Student: What surface does this binder cover on its target, the pyridoxamine 5'-phosphate oxidase N-terminal domain-containing protein from Salibacterium salarium?

The target sequence is: MANKIETSLSNELLTLLRQERYVSLSTVDHETDAPSVSAISWLYALDQDTIRFSVESRSSILDNLKKNDNLVITFIGNGSTYAISGRGVILSEEIENMPIKLALIECSVDEVKDIMFYGARMIREPEFEKMYDAEAAVKLDNQVMDAMKRASSG

The starting design, a 90-residue minibinder, is: DDDDDDDEAEAALEVLDDLIEEIKELLIDLMMLIHMLMKAMRRNGDDDPELEELLEMLQQMFHFFYDMIEQLRRMRRAAREEREARRRRQ

Co-folded model of the target and the binder:
């Protein structure tokens, strides 16, 4: 019963990742092989093994994933901080019927870690707001999340 | 006669497709401009009314073009449906 490797999302994490939230996405820079980190929010867990996310179609994240499909999703929630290691596949470089050009990536979960430093807990989650237009943001967020739920797997 | 209508409908669809693609790029560019503006506002603090005015303008532009692309996408959908119905009649 000592160290058990968690290879899928718990029910608590699945519930958290079925709402749009601030996460950090780490990929391997396709030119330098160094860690590359971006903040994203359009992310949705289909099930305990599968997470989808969207980025703008011109993002270097696509180039990174084409060369090295390893990624890490890091987020604050459930009183702690988590890292999800997985492999990303580009399902589409441009999602159809969207008001902006967005790519769709599907991540297969390999490992889930609670990475909080010892003796502490997270007492507040980050909050963010879209600054371009509040009404458009609600509509766009709904459209992106809906497209991620409905897309067929590659 | 029907050939002329098909050519005009196809040309209209091409214009709609081109406009939609251009506005998609404009919306992303507006998001980037707002990002750059927010960086500038953080550097200058909260006391720059010219930057606040520019932010409001970019937000209004985003709202306007987002509504426009939604309307254009509805028009394109309707035009595609009419083209398909016309082809079935032929």
């Amino acid at each position: 019963m000592a160290n058990k490797i968690e290879t899928s999302l718990s029910n608590e994490l699945l519930t958290l990742l079925r709402q749009e939230r601030y996460v950090s996405l780490s990929t391997v820079d396709h030119e330098t092989d160094a860690p590359s980190v971006s903040a994203i929010s359009w992310l949705y867990a289909l099930d305990q093994d599968t997470i989808r996310f969207s980025v703008e179609s011109r993002s270097s994240i696509l180039d990174n994933l084409k060369k090295n499909d390893n990624l890490v999703i890091t987020f604050i929630g459930n009183g702690s901080t988590y890292a999800i290691s997985g492999r990303g596949v580009i399902l589409s470089e441009e999602i159809e019927n969207m008001p902006i050009k967005l790519a769709l990536i599907e991540c297969s979960v390999d490992e889930v870690k609670d990475i909080m430093f010892y003796g502490a807990r997270m007492i507040r989650e980050p909050e963010f707001e879209k600054m371009y237009d509040a009404e458009a943001a609600v509509k766009l967020d709904n459209q992106v999340m809906d497209a991620m739920k409905r897309a067929s797997s590659g | 006669d029907d050939d002329d209508d098909d050519d005009e409908a196809e040309a209209a669809l091409e214009v709609l497709d081109d406009l939609i693609e251009e506005i998609k790029e404009l919306l992303i560019d507006l998001m980037m401009l707002i990002h750059m503006l927010m960086k500038a506002m953080r550097r200058n603090g909260d006391d720059d009314p010219e930057l606040e005015e520019l932010l409001e303008m970019l937000q209004q532009m985003f709202h306007f073009f987002y509504d426009m692309i939604e309307q254009l996408r509805r028009m394109r959908r309707a035009a595609r449906e009419e083209r398909e119905a016309r082809r079935r009649r032929q």

Tutor: Two binder helices lie across the target's loop from E94 to K101, a second loop from M131 to D133, and the helix that follows, out to Q143. Target E56 and R58 complete a site that mixes hydrophobic and charged side chains. Every structure and outcome here reflects how a prediction model sees the interface, and none is a laboratory measurement.

Student: Each round mutates the best binder so far, the template. What does R73→L do to the starting design?

Tutor: It is predicted to be advantageous. On the binder's second helix, R73 hydrogen-bonds to the backbone of target N97 and rests against M98 and P99. Leucine simply touches N97. A compact hydrophobic residue may suit this loop better than a long charged one, though the contacts alone don't explain the gain. L73 enters the template.

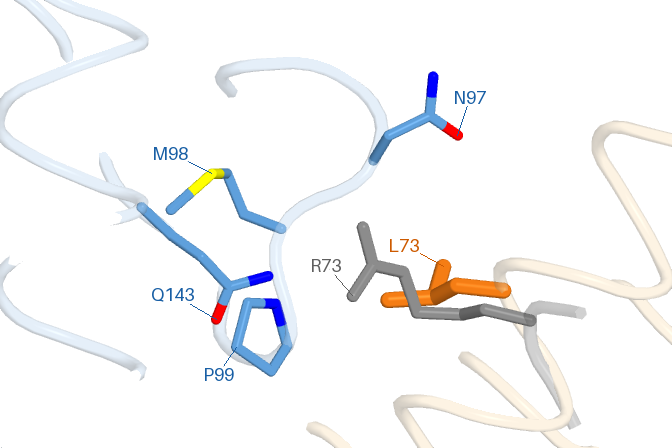
R73→L beside target N97, M98, P99 and Q143, with the old side chain gray, the new one orange and target residues blue. In every panel, a dashed line is a polar contact in that particular model; only those that persist from model to model count as bonds in the text.

Student: What about K24→F, E25→D and H63→Y together?

Tutor: That design is far less likely to bind, by the model. In the template, K24 forms a salt bridge with target E94 and lies against I100 and K101, H63 hydrogen-bonds to target D133, and E25 has no steady partner. The mutant cannot be placed reliably, so no single mutation can be blamed.

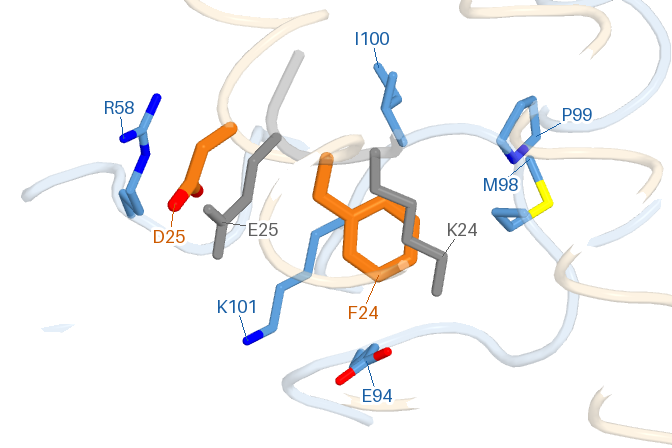
K24→F and E25→D near target R58, E94, I100 and K101.

Student: How do L26→I, F62→V and Y66→F fare?

Tutor: They are predicted to be tolerated, without gain, so the template stays. Binder position 26 makes no lasting contact either way. V62 keeps target Y132 and D133 but no longer reaches A136. F66 retains the ring's packing while giving up hydrogen bonds to target Q143 and the L140 backbone. Meanwhile binder E70 bonds to Q143 and binder E25 pairs with target R58, which may compensate.

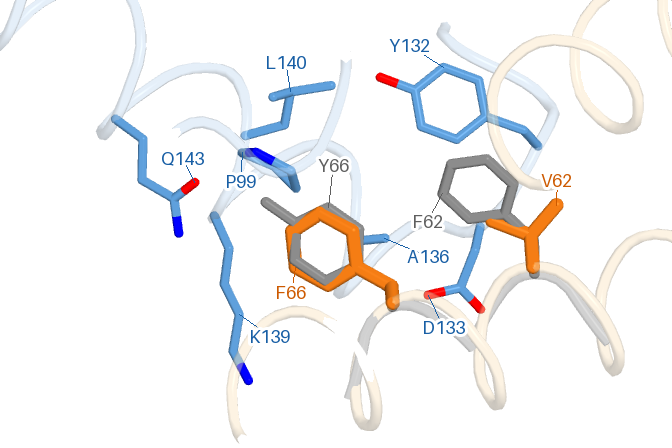
Y66→F and F62→V among target P99, Y132, A136, L140 and Q143.

Student: And E70→P?

Tutor: It is predicted to bind much more weakly. Binder E70 loses its salt bridge with target K139, and proline finds no partner. Lacking a backbone amide hydrogen, proline probably also disturbs the second helix. New contacts from binder K24 to target M98 and P99 do not rescue it.

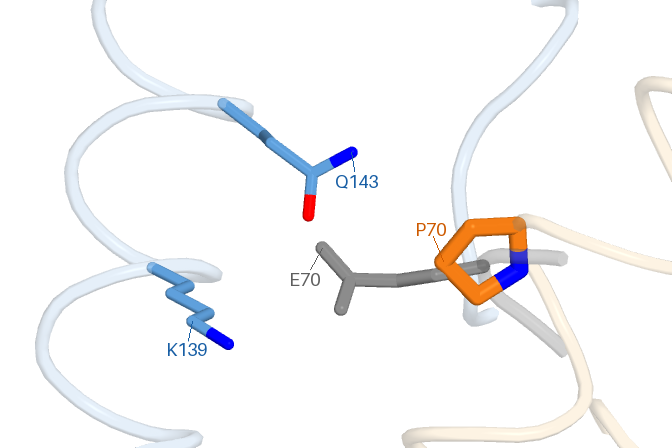
E70→P near target K139 and Q143.

Student: What comes of K24→Y, E25→Y and Y66→R?

Tutor: The set is predicted to be severely damaging, and no dependable bound arrangement emerges. It removes the lysine that pairs with target E94, and puts a charge where the binder's Y66 ring lies against target P99, A136, K139 and L140. Either could hurt, as could the added bulk at 25.

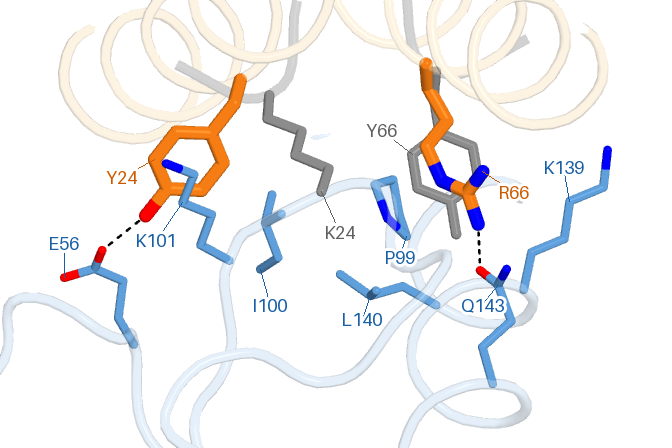
Y66→R and K24→Y with target P99, I100, K101, K139 and L140.

Student: What happens with L27→P, F62→V and E70→L?

Tutor: This design is predicted to bind far worse, and its position on the target is uncertain. In the template, L27 touches target I100 and E70 pairs with target K139. Since V62 appears in an earlier tolerated set, the likelier causes are a proline inside the first helix and the missing salt bridge, though neither is isolated here.

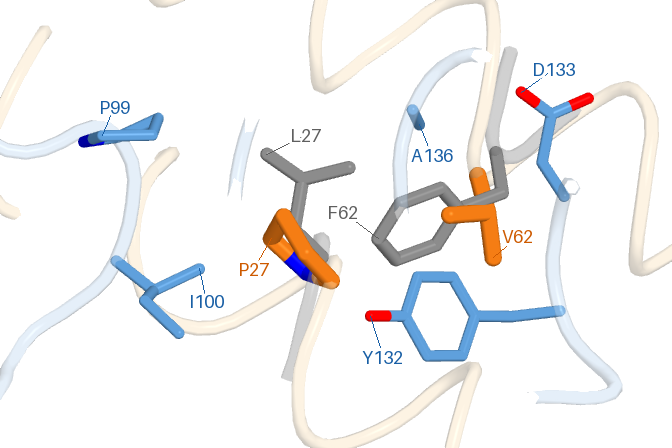
F62→V and L27→P near target I100, Y132, D133 and A136.

Student: What does M32→Y do?

Tutor: Predicted binding is about the same. Neither side chain at this first-helix position holds a contact with the target, which may be why. A salt bridge appears between binder E25 and target R58, but the template is unchanged.

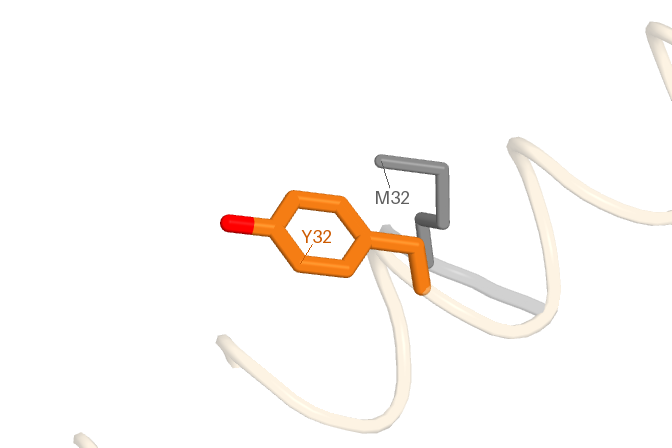
M32→Y, with no target residue close enough to be drawn.

Student: And K24→R, F62→E and L73→M?

Tutor: By the model, the result is much less likely to bind, and it yields no trustworthy contacts. Template F62 sits against target Y132, D133 and A136, so glutamate could sacrifice ring packing and be repelled by D133. That is an inference, because the mutations at 24 and 73 may also contribute.

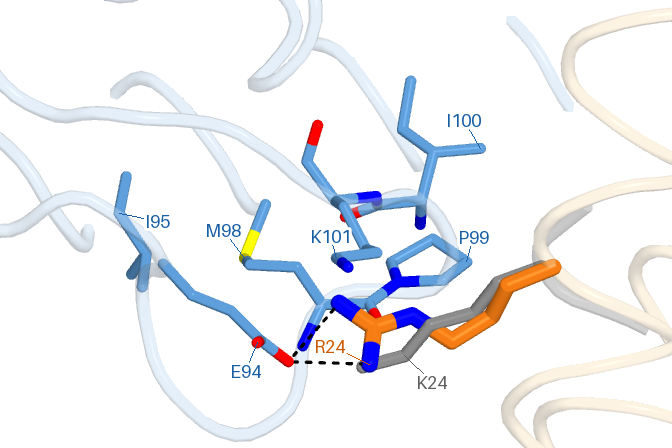
K24→R near target E94, M98, I100 and K101.

Student: How about K24→Q alone?

Tutor: It is predicted to bind more tightly. Glutamine gives up the salt bridge with target E94, stays against I100 and K101, and hydrogen-bonds to the M98 backbone. Binder E21 now leans on target K101 and is no longer close to the like charge of E94, while binder L73 reaches target P99. A neutral amide seems to fit this loop well, and Q24 joins the template.

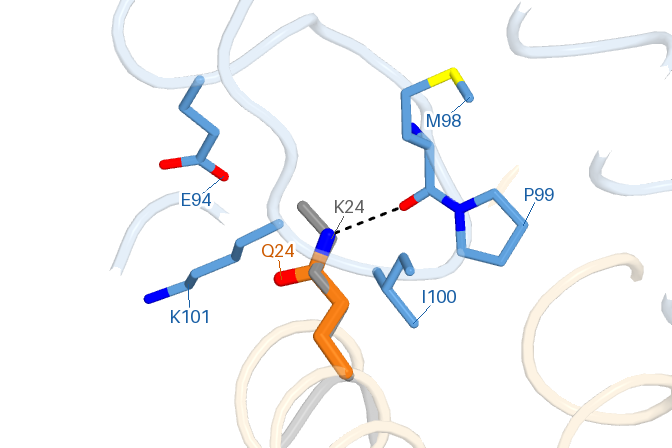
K24→Q beside target E94, M98, I100 and K101.

Student: What is the outcome of L19→I?

Tutor: It is predicted to be neutral and is not kept. Neither residue engages the target from this spot on the first helix, so such a mild swap probably leaves the interface alone.

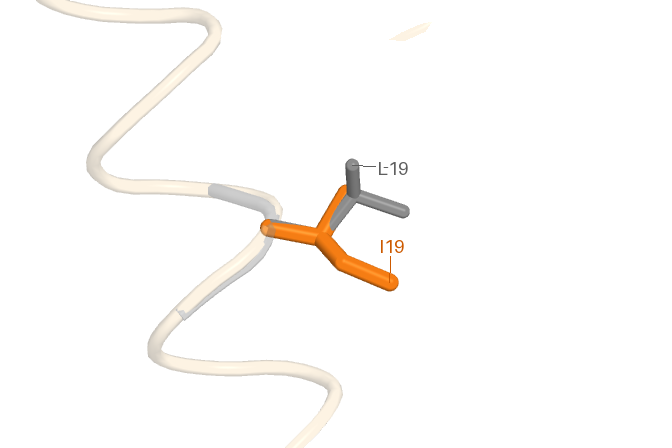
L19→I, with no target residue near enough to show.

Student: And H63→R?

Tutor: The mutation is predicted to be tolerated, but no better. Histidine's hydrogen bond to target D133 becomes salt bridges with D133 and E135, while binder L73 slips off target P99. Charge pairs at a surface often gain little because they compete with water, which may apply here. H63 stays.

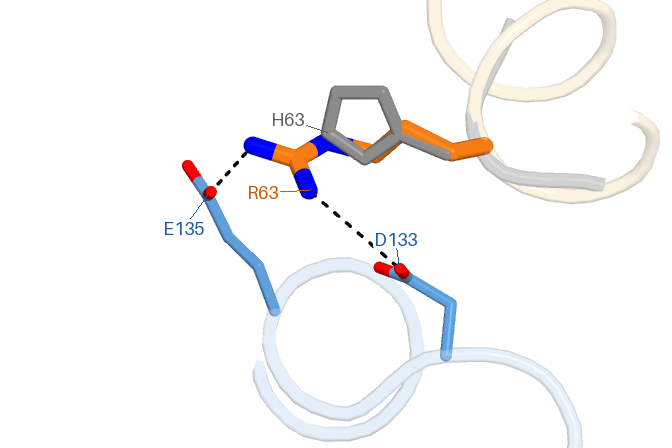
H63→R with target D133 and E135.

Student: How does I69→T turn out?

Tutor: It is predicted to bind worse. Both residues touch target P99 from the second helix, but threonine is smaller and polar, so it probably covers the proline ring less well. Binder L73 loses its contact with P99 too. The template keeps I69.

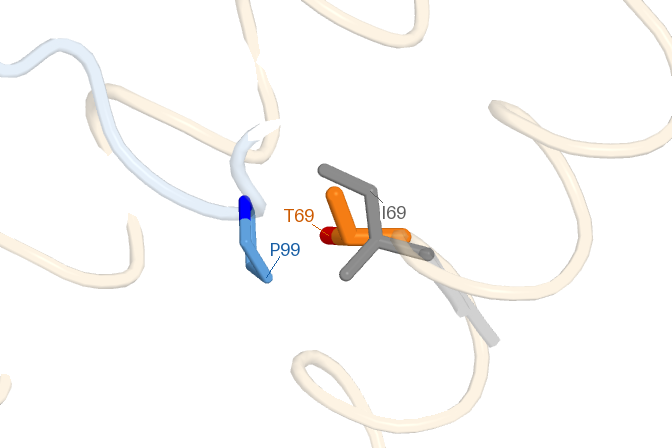
I69→T beside target P99.

Student: What about M38→Y?

Tutor: It is about as likely to bind, by the model. Tyrosine rests on target M131 as methionine does, and binder L73 parts from target P99. This first-helix position apparently has room for a ring without benefiting from it, and M38 remains.

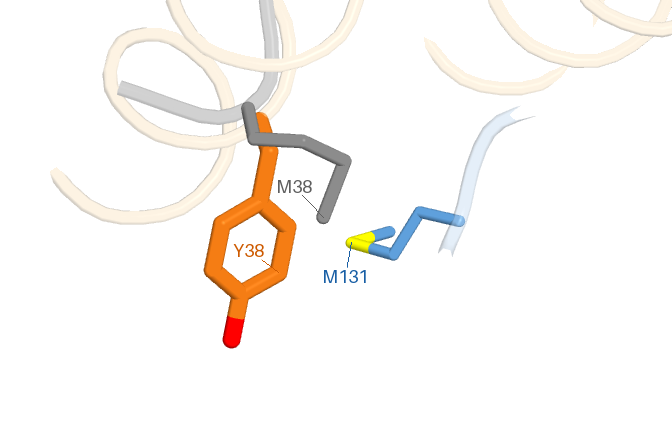
M38→Y beside target M131.

Student: What do E21→S, D46→G and Y66→F do together?

Tutor: They are predicted to bind better as a set, and all three enter the template. S21 hydrogen-bonds to target K101 in place of a salt bridge. Position 46, in a binder loop, has no stable contact before or after. F66 keeps the packing against target P99, A136, K139 and L140 but loses tyrosine's hydrogen bonds, and binder E70 again picks up target Q143. Binder L73 loses touch with P99. These contacts do not reveal which mutation earns the gain.

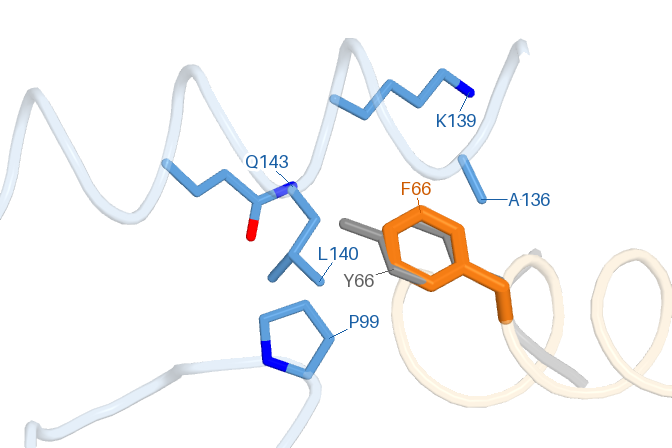
Y66→F among target P99, A136, K139, L140 and Q143.

Student: On that template, what does F62→Y do?

Tutor: It is predicted to bind about equally well. The ring still lies against target Y132 and A136 and now also meets D133. The added hydroxyl finds no hydrogen bond on the target, which may explain the lack of change. F62 is retained.

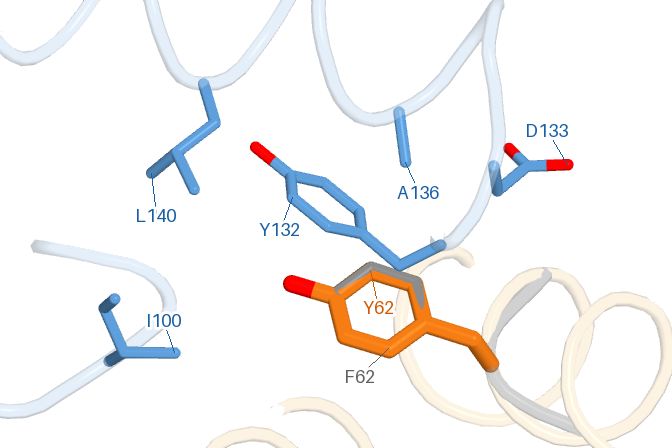
F62→Y near target Y132, D133 and A136.

Student: And Q59→F?

Tutor: That is predicted to be damaging. From the second helix, Q59 hydrogen-bonds to the backbone of target M131 and contacts Y132. Phenylalanine touches both but cannot make that bond, suggesting that the polar link is worth more here than extra hydrophobic surface. Q59 stays.

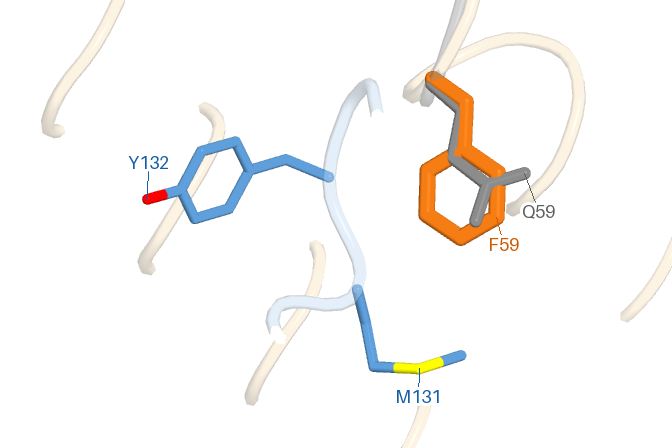
Q59→F with target M131 and Y132.

Student: How does I28→L fare?

Tutor: It is predicted to be tolerated, with no improvement to carry forward. On the first helix, isoleucine touches target E56 and I100, whereas leucine reaches only E56. This particular contact with I100 seems dispensable.

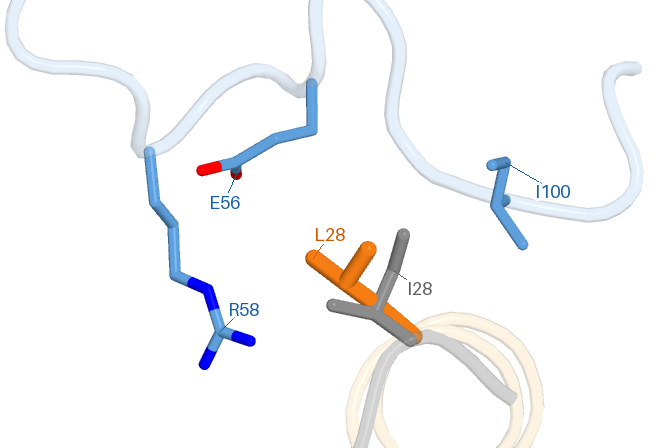
I28→L near target E56, R58 and I100.

Student: And I28→H?

Tutor: Predicted binding again holds level, so I28 remains. Histidine loses target I100 but stays against E56 and hydrogen-bonds to E56 and R58. The position lies between hydrophobic and charged parts of the target, which may let it accept either chemistry.

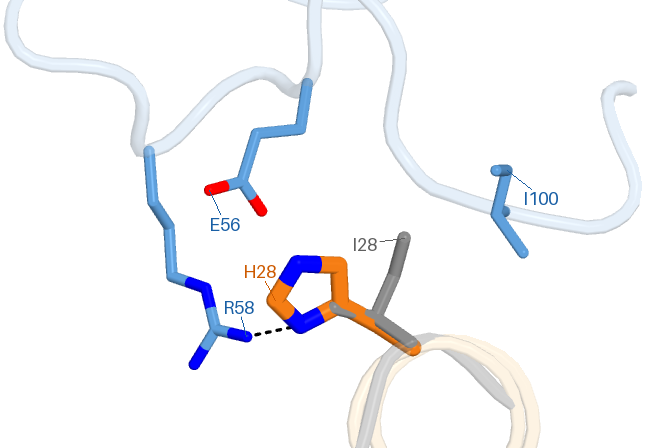
I28→H near target E56, R58 and I100.

Student: Which design comes out best overall?

Tutor: The one carrying E21→S, K24→Q, D46→G, Y66→F and R73→L. It is predicted to bind far better than the start, and its interface is modelled with confidence.

Its sequence is: DDDDDDDEAEAALEVLDDLISEIQELLIDLMMLIHMLMKAMRRNGGDDPELEELLEMLQQMFHFFFDMIEQLLRMRRAAREEREARRRRQ

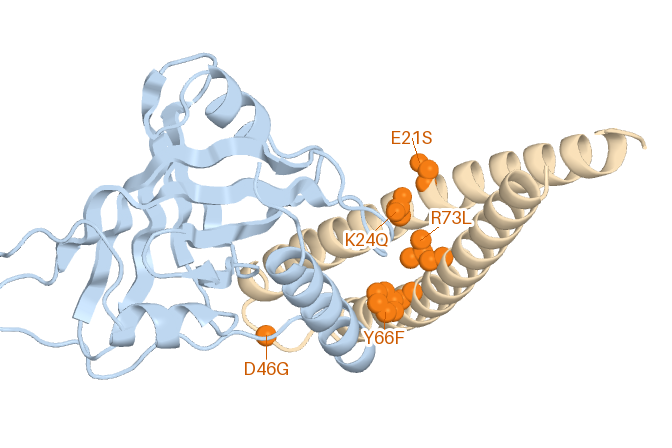
The whole final complex, with the target pale blue, the binder pale orange and side chains that differ from the start as orange spheres.

Student: So what does this target want from a binder?

Tutor: The predictions favor two unbroken helices presenting a hydrophobic face. Binder L27 and M31 cover target I100, I34 and M38 cover M131, and I69 and L73 lie along N97 to P99. An aromatic ring at binder 66 sits between target P99 and L140 and does not need its hydroxyl. Phenylalanine or tyrosine at binder 62 meets target Y132 and A136.

They also favor neutral amides that reach the target's loop backbones: binder Q24 to M98 and binder Q59 to M131. Around these, the modelled interface pairs binder S21 and E25 with target K101, D29 with R58, H63 with D133, and E70 with K139 and Q143. Additional salt bridges bring no assured gain, and binder positions 19, 28, 32 and 38 accept the substitutions tried.

The predictions argue against proline within the helices, a small polar residue at 69, and trading the amide at 59 for a hydrophobic ring. Aromatics or arginine at 24, and charges at 62 or 66, also look risky, though that evidence comes only from combined mutations.